Interviewer: What is the target?

Designer: A phosphoribosyltransferase domain-containing protein from Micrococcales. The site is an exposed strand near its N-terminus, with neighboring loops and helices.

Interviewer: The target sequence is: MEVTPVWYATEYSEPISRIMTAYKDQNRTALINYLAPGLKQAVAEAVQVLGECWICVPPRNRVNFKKRGFDPVARLITGCDKSVPRQLPGNTLRFHRQVRDQRRLNKPGRESNMSGSMKANPGSKRVLLVDDVMTTGSTLKECTRALSAAGYEVAGICVLAKRNL

The starting minibinder is: MSKEEKFDELGKLKEEIADVKPPVEEDEDFEVYYSGASSFEMNLIKAAALIDFDSEEFDEEVEKEYERAKKRKERFKKRRERFLKRRRRRR

In silico complex, binder last:
Amino acid sequence: MEVTPVWYATEYSEPISRIMTAYKDQNRTALINYLAPGLKQAVAEAVQVLGECWICVPPRNRVNFKKRGFDPVARLITGCDKSVPRQLPGNTLRFHRQVRDQRRLNKPGRESNMSGSMKANPGSKRVLLVDDVMTTGSTLKECTRALSAAGYEVAGICVLAKRNL
Amino acid sequence: MSKEEKFDELGKLKEEIADVKPPVEEDEDFEVYYSGASSFEMNLIKAAALIDFDSEEFDEEVEKEYERAKKRKERFKKRRERFLKRRRRRR
Repeated sequence: MEVTPVWYATEYSEPISRIMTAYKDQNRTALINYLAPGLKQAVAEAVQVLGECWICVPPRNRVNFKKRGFDPVARLITGCDKSVPRQLPGNTLRFHRQVRDQRRLNKPGRESNMSGSMKANPGSKRVLLVDDVMTTGSTLKECTRALSAAGYEVAGICVLAKRNL
Repeated sequence: MSKEEKFDELGKLKEEIADVKPPVEEDEDFEVYYSGASSFEMNLIKAAALIDFDSEEFDEEVEKEYERAKKRKERFKKRRERFLKRRRRRR
């Protein structure tokens, strides 16, 4: 049984939760200067363990993207500068069916509802998945499944904040 | 203690937390590693103050974070102790 290593920079609680809300929902993009260093540190530690890899982010949520006008995770990665690995092309990993009612489902129902929702273009690179917040990990598990099915090796995960408990 | 001294003490405490290094957490799907740095954590305090710029609550936020950090340090120490005891199966 293979487990996926996850590096995180901080617990998802105060004050990071308030800062993330301001960054994502109030378009306060200057906060990148305070957030990107944490993600950069987690990525650096992951790469030191994992070696060469390519960054992949989960598919963007179209509702949130239309509302915000930007992809918050992709922008954070750009804020980390050139020291982080290159990203896979932006459309490599995508939703291919609607995910519905997941927001209203209890914990077991969310995982089954997410399963099979994504598809990836064929490839063979070693991948580091990067996201801003991890809670249950159901989205990142589905990313891993879809990428692995397409031939990629998901070597690890980095998140800025992780909810512990 | 002055306000500047409280902020400096918080920075020292955050460095102590980073040195403890919590043990790897495992579940069925993940091994989880903490890779935080005190400079990053202190910058989050500054960023939080920027969000509430019209307030003199910066000092209150520092004091709140100092108390939270103390509890986190104790949690990390206890988790590491339990981890090391489990690793002693050979003895």

How certain is what follows?

Designer: The structures and outcomes are all computational predictions, and none has been measured in an experiment. Each mutant is compared with the parent sequence, the best binder so far.

Interviewer: Binder S35 hydrogen-bonds to target Y8's backbone and touches target E45. What does S35R do?

Designer: It is expected to hurt. Arginine reaches target W7 and forms a salt bridge with E45, but loses serine's side-chain bond to Y8. A small hydroxyl group may suit this spot better.

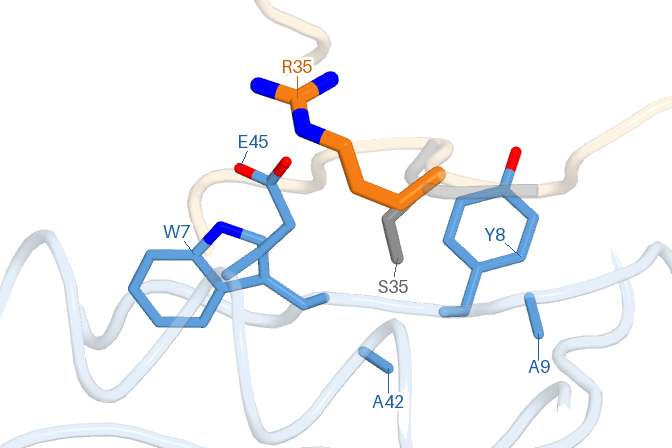
S35R, with the old side chain gray, the new one orange, and target residues including W7, Y8 and E45 blue. Only one of the repeated predictions is pictured each time, with dashes for its possible hydrogen bonds; the text goes by what most predictions agree on, which may be fewer bonds.

Interviewer: Binder L44 rests against target T10, I16 and I19. How about L44E?

Designer: That is also expected to hurt. Glutamate hydrogen-bonds to T10 but loses I19, and burying a charge among isoleucines is probably costly.

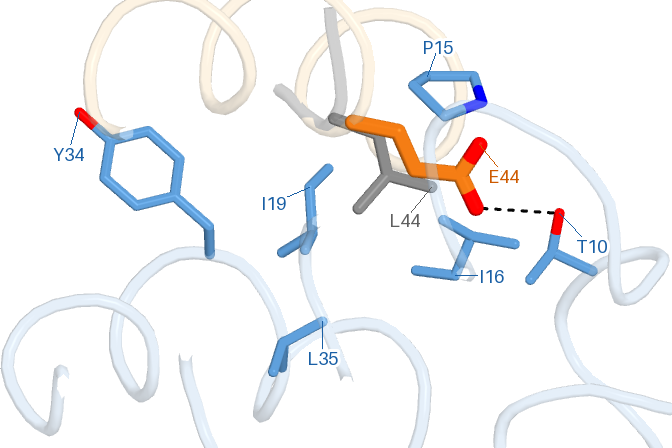
L44E beside target T10, I16 and I19.

Interviewer: Binder E31 touches target V3, and binder Y34 meets target Y8 and A9. What about E31Q with Y34E?

Designer: The pair is expected to hurt. Glutamine keeps the old contacts, while E34 loses A9. Removing the ring may matter, but the mutations aren't separated.

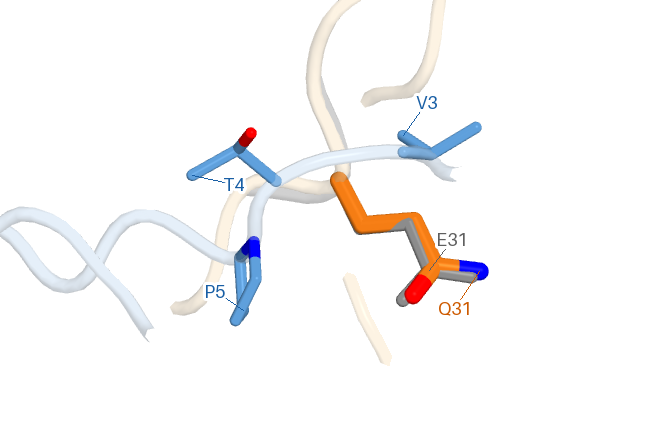
E31Q beside target V3, T4 and P5.

Interviewer: And F30M with F76K? Binder F30 nestles among target T4, V6, M134, G137, K141 and I157, while F76 has no lasting target contact.

Designer: Together they are expected to hurt. Methionine loses T4, G137 and I157, and K76 stays off the target. Poorer pocket filling is plausible, though F76K could contribute.

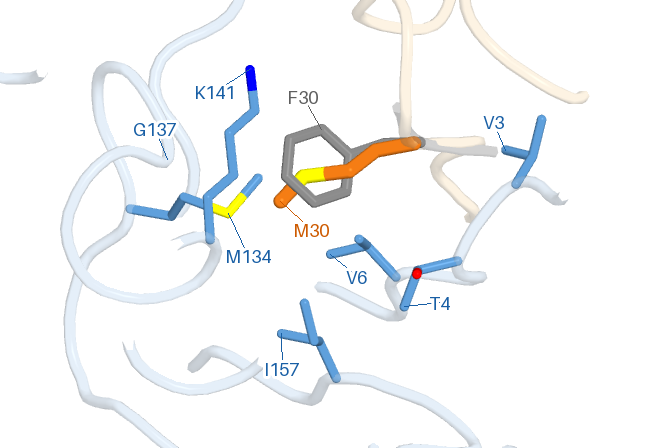
M30 of F30M among target V6, M134, K141 and I157.

Interviewer: At that pocket and the serine bonded to target Y8, what about F30W with S35T?

Designer: This mutant is expected to help, and becomes the parent sequence. Tryptophan keeps phenylalanine's partners. Threonine retains the Y8 bonds and adds target W7 and A42, while binder G36 gains a backbone bond to target A9. The fit may be snugger, but neither mutation can take sole credit.

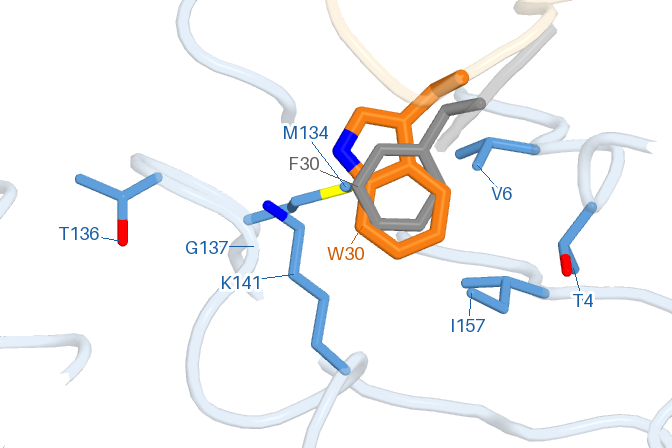
F30W among target V6, M134, G137, K141 and I157.

Interviewer: Binder E61 now sits near the like charge of target E14. What happens with E61L?

Designer: It is expected to help, so it joins the parent sequence. Leucine lies against target E14 and P15, binder K64 forms a salt bridge with E14, and binder E65 touches P15. Trading repulsion for nonpolar contact probably lets this helix settle.

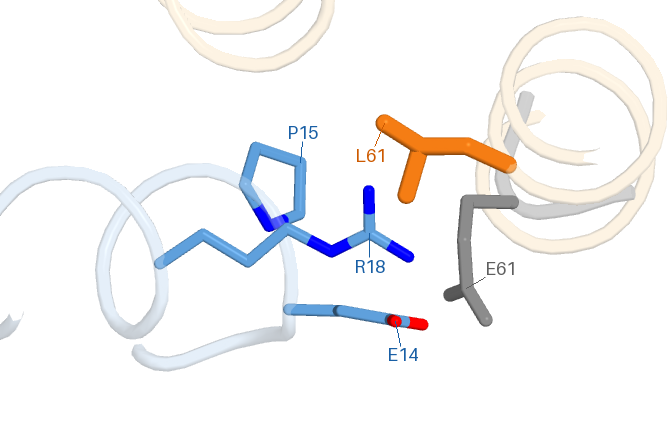
E61L near target E14, P15 and R18.

Interviewer: Binder E28 forms a salt bridge with target K107. What does E28A do?

Designer: Little change is expected, so the parent sequence stays. Alanine makes no lasting contact, suggesting that this loop's salt bridge contributes little.

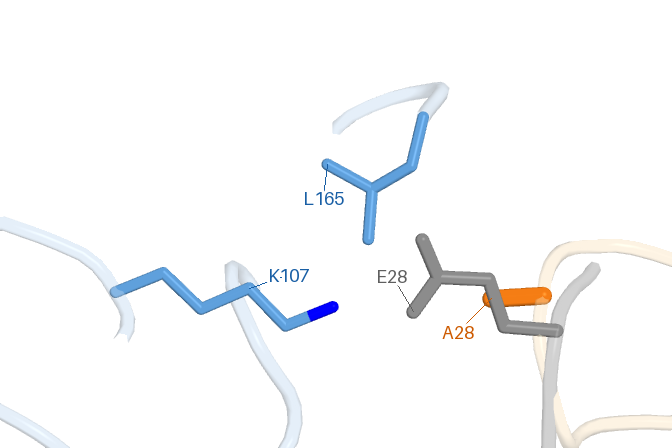
E28A with target K107 and L165.

Interviewer: Binder F40 touches target A9, T10 and G38. And F40W?

Designer: It is expected to be neutral and isn't kept. Tryptophan adds target L160 and a hydrogen bond to target Y34's backbone. There seems to be room, but no net reward.

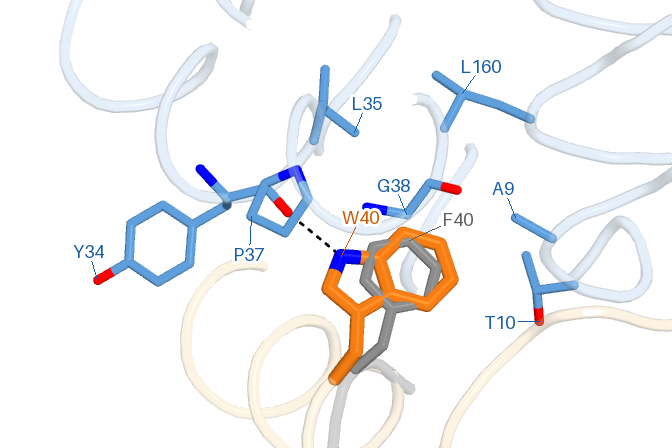
F40W near target A9, T10, Y34, G38 and L160.

Interviewer: What about E31I with A48L? Binder E31 meets target V3, and A48 only grazes target P15 and I19.

Designer: They are expected to hurt badly. I31 keeps V3 and L48 meets I19, but binder E25, D27 and E28 lose their polar links to target Y8, K162 and K107. That stretch may shift, through either mutation.

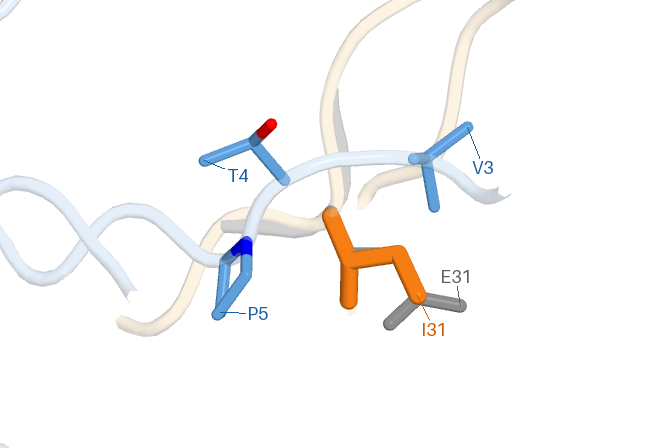
E31I beside target V3, T4 and P5.

Interviewer: Suppose E28K and Y34I, changing the binder's partner for target K107 and its ring against target Y8 and A9?

Designer: That is expected to hurt substantially. K28 has no lasting contact, and I34 loses A9. Since E28A is tolerated, the missing salt bridge alone seems insufficient. The reversed charge or the lost ring could be responsible.

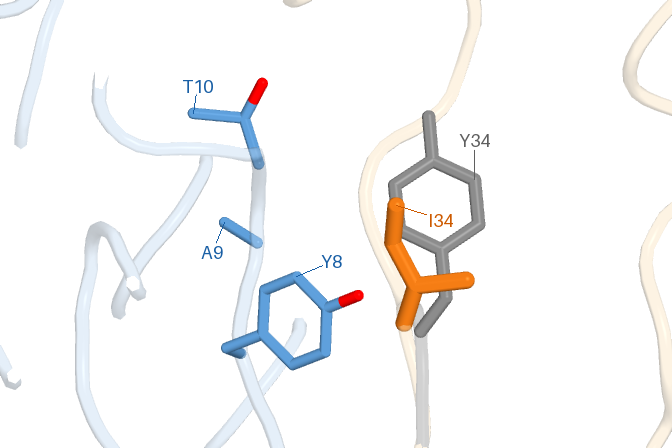
Y34I beside target Y8, A9 and T10.

Interviewer: Binder I45 leans on target P15. How does I45T fare?

Designer: It is expected to hurt a great deal. Threonine hardly reaches P15, and binder E65 loses its hydrogen bond to target S13. Isoleucine's nonpolar bulk may hold the surrounding helices in place.

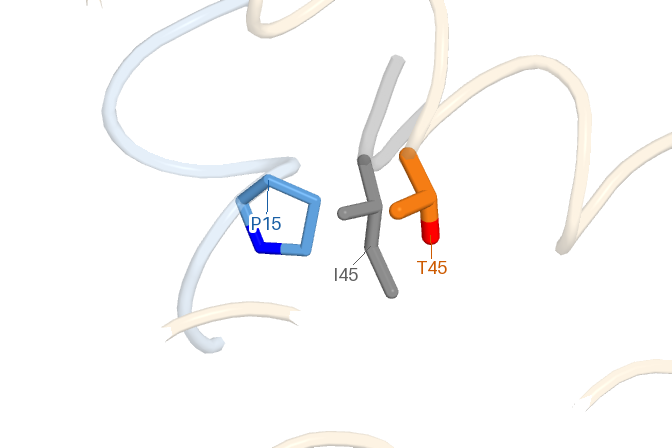
I45T beside target P15.

Interviewer: What about E31I alone, next to target V3?

Designer: By itself it is expected to hurt badly, so A48L isn't needed for that loss. Isoleucine keeps V3 and adds a backbone bond to target T4, yet the same polar links from binder E25, D27 and E28 vanish. The damage appears indirect.

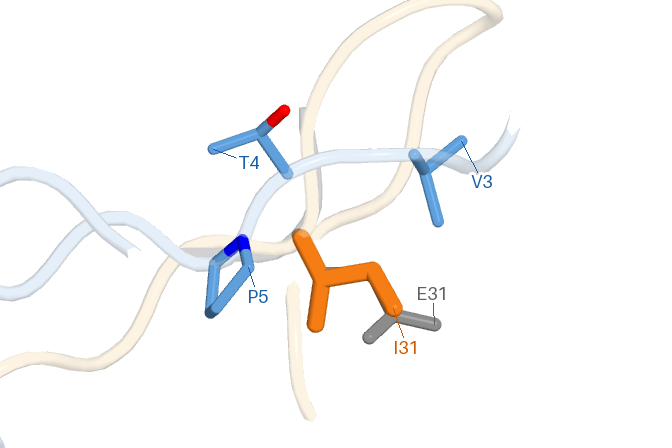
E31I alone, with target V3, T4 and P5.

Interviewer: Binder Y33 lies against target P5 and W7, and N43 just brushes target Y34. What of Y33R with N43G?

Designer: No real change is expected, and neither is kept. Arginine loses P5 but retains W7 and the backbone bonds to target V6 and Y8, while glycine still skims target Y34. Backbone pairing may matter more than the ring.

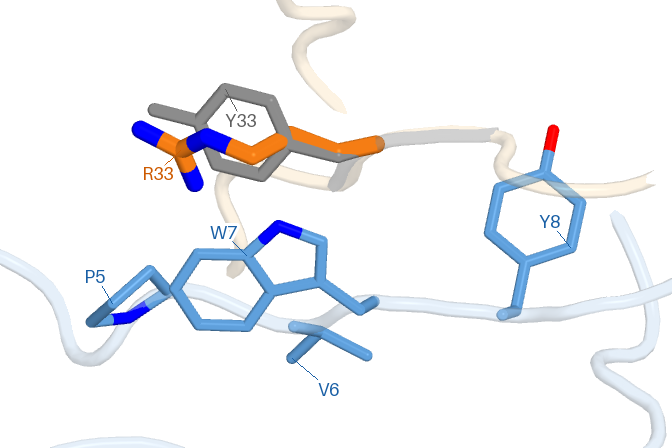
Y33R along target P5, V6, W7 and Y8.

Interviewer: Binder R72 hydrogen-bonds to target Y8 and touches target E11. And R72H?

Designer: Expect it to hurt severely. Histidine makes no lasting target contact, and binder E25 also loses its bond to Y8. Arginine's reach, and perhaps its charge, seem necessary here.

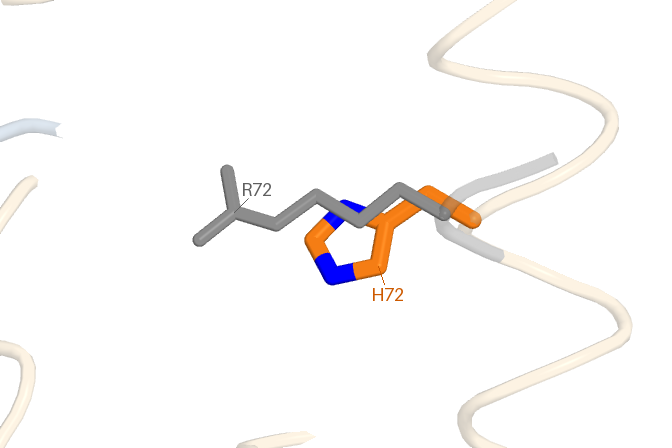
R72H, with the old binder overlaid on the new pose and no target residue close enough to draw.

Interviewer: What does Y33F do to the binder ring beside target P5 and W7?

Designer: It is expected to make no difference, so tyrosine stays. Phenylalanine preserves the contacts, suggesting the hydroxyl is dispensable.

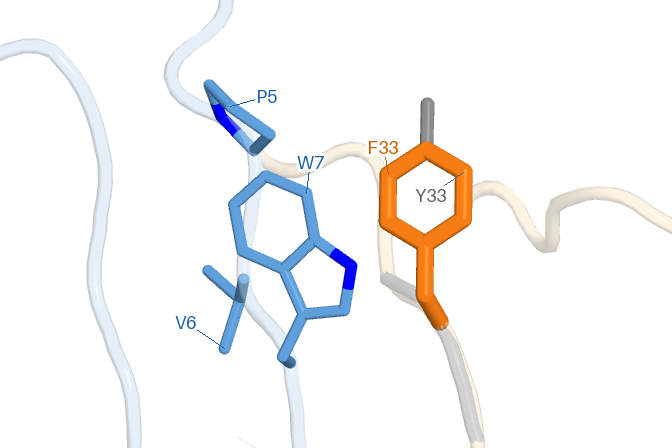
Y33F beside target P5, V6 and W7.

Interviewer: And E31M, at the binder position touching target V3?

Designer: It is expected to hurt, though less than isoleucine. Methionine keeps V3 and gains the backbone bond to target T4, so contacts don't explain the result. Every replacement here removes a negative charge, which may matter.

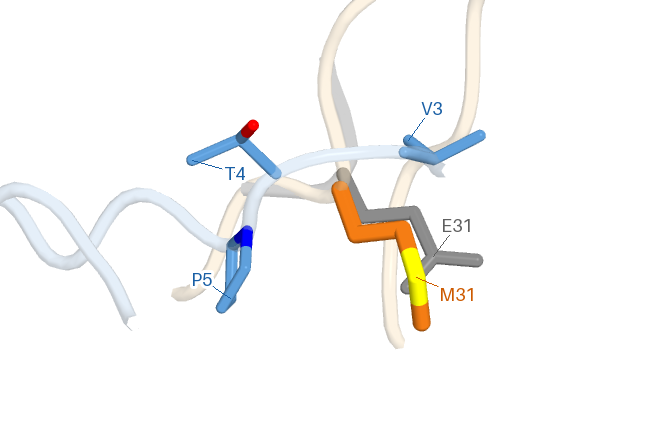
E31M beside target V3, T4 and P5.

Interviewer: Binder W30 occupies the pocket around target V6, M134 and I157. How about W30Y?

Designer: It is expected to leave binding about the same, and tryptophan stays. Tyrosine loses target G137 and K141 but keeps T4, V6, M134 and I157, so either ring apparently suffices.

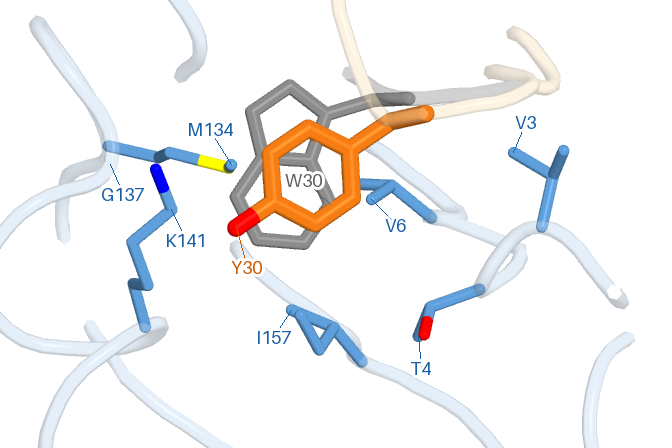
W30Y among target T4, V6, M134 and I157.

Interviewer: Which design comes out best?

Designer: The one carrying F30W, S35T and E61L, predicted to bind far better than the start, with a confidently modeled interface. Its sequence is: MSKEEKFDELGKLKEEIADVKPPVEEDEDWEVYYTGASSFEMNLIKAAALIDFDSEEFDELVEKEYERAKKRKERFKKRRERFLKRRRRRR

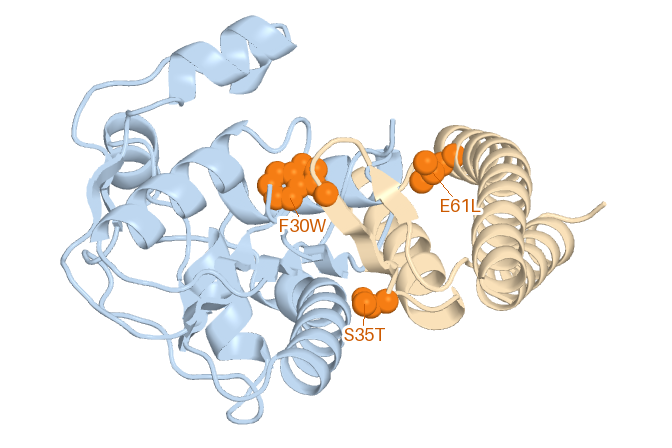
The final complex, with the target pale blue, the binder pale orange and the changed side chains as orange spheres.

Interviewer: What does this target want from a binder?

Designer: The predictions favor a strand pairing with the backbone of target V6 and Y8. On the binder, they favor an aromatic ring at 30, glutamate at 31 and a small hydroxyl side chain at 35. Tyrosine at 34 looks worth keeping, though it is never changed alone.

In the binder's helices, they favor nonpolar L44 against target I16 and I19, I45 and L61 against target P15, and a long R72 reaching target Y8 and E11. Binder positions 33 and 40 tolerate some variation, as does 28 with alanine.

They disfavor arginine at 35, nonpolar replacements at 31, glutamate at 44, a smaller polar residue at 45, histidine at 72, and an acidic side chain facing target E14.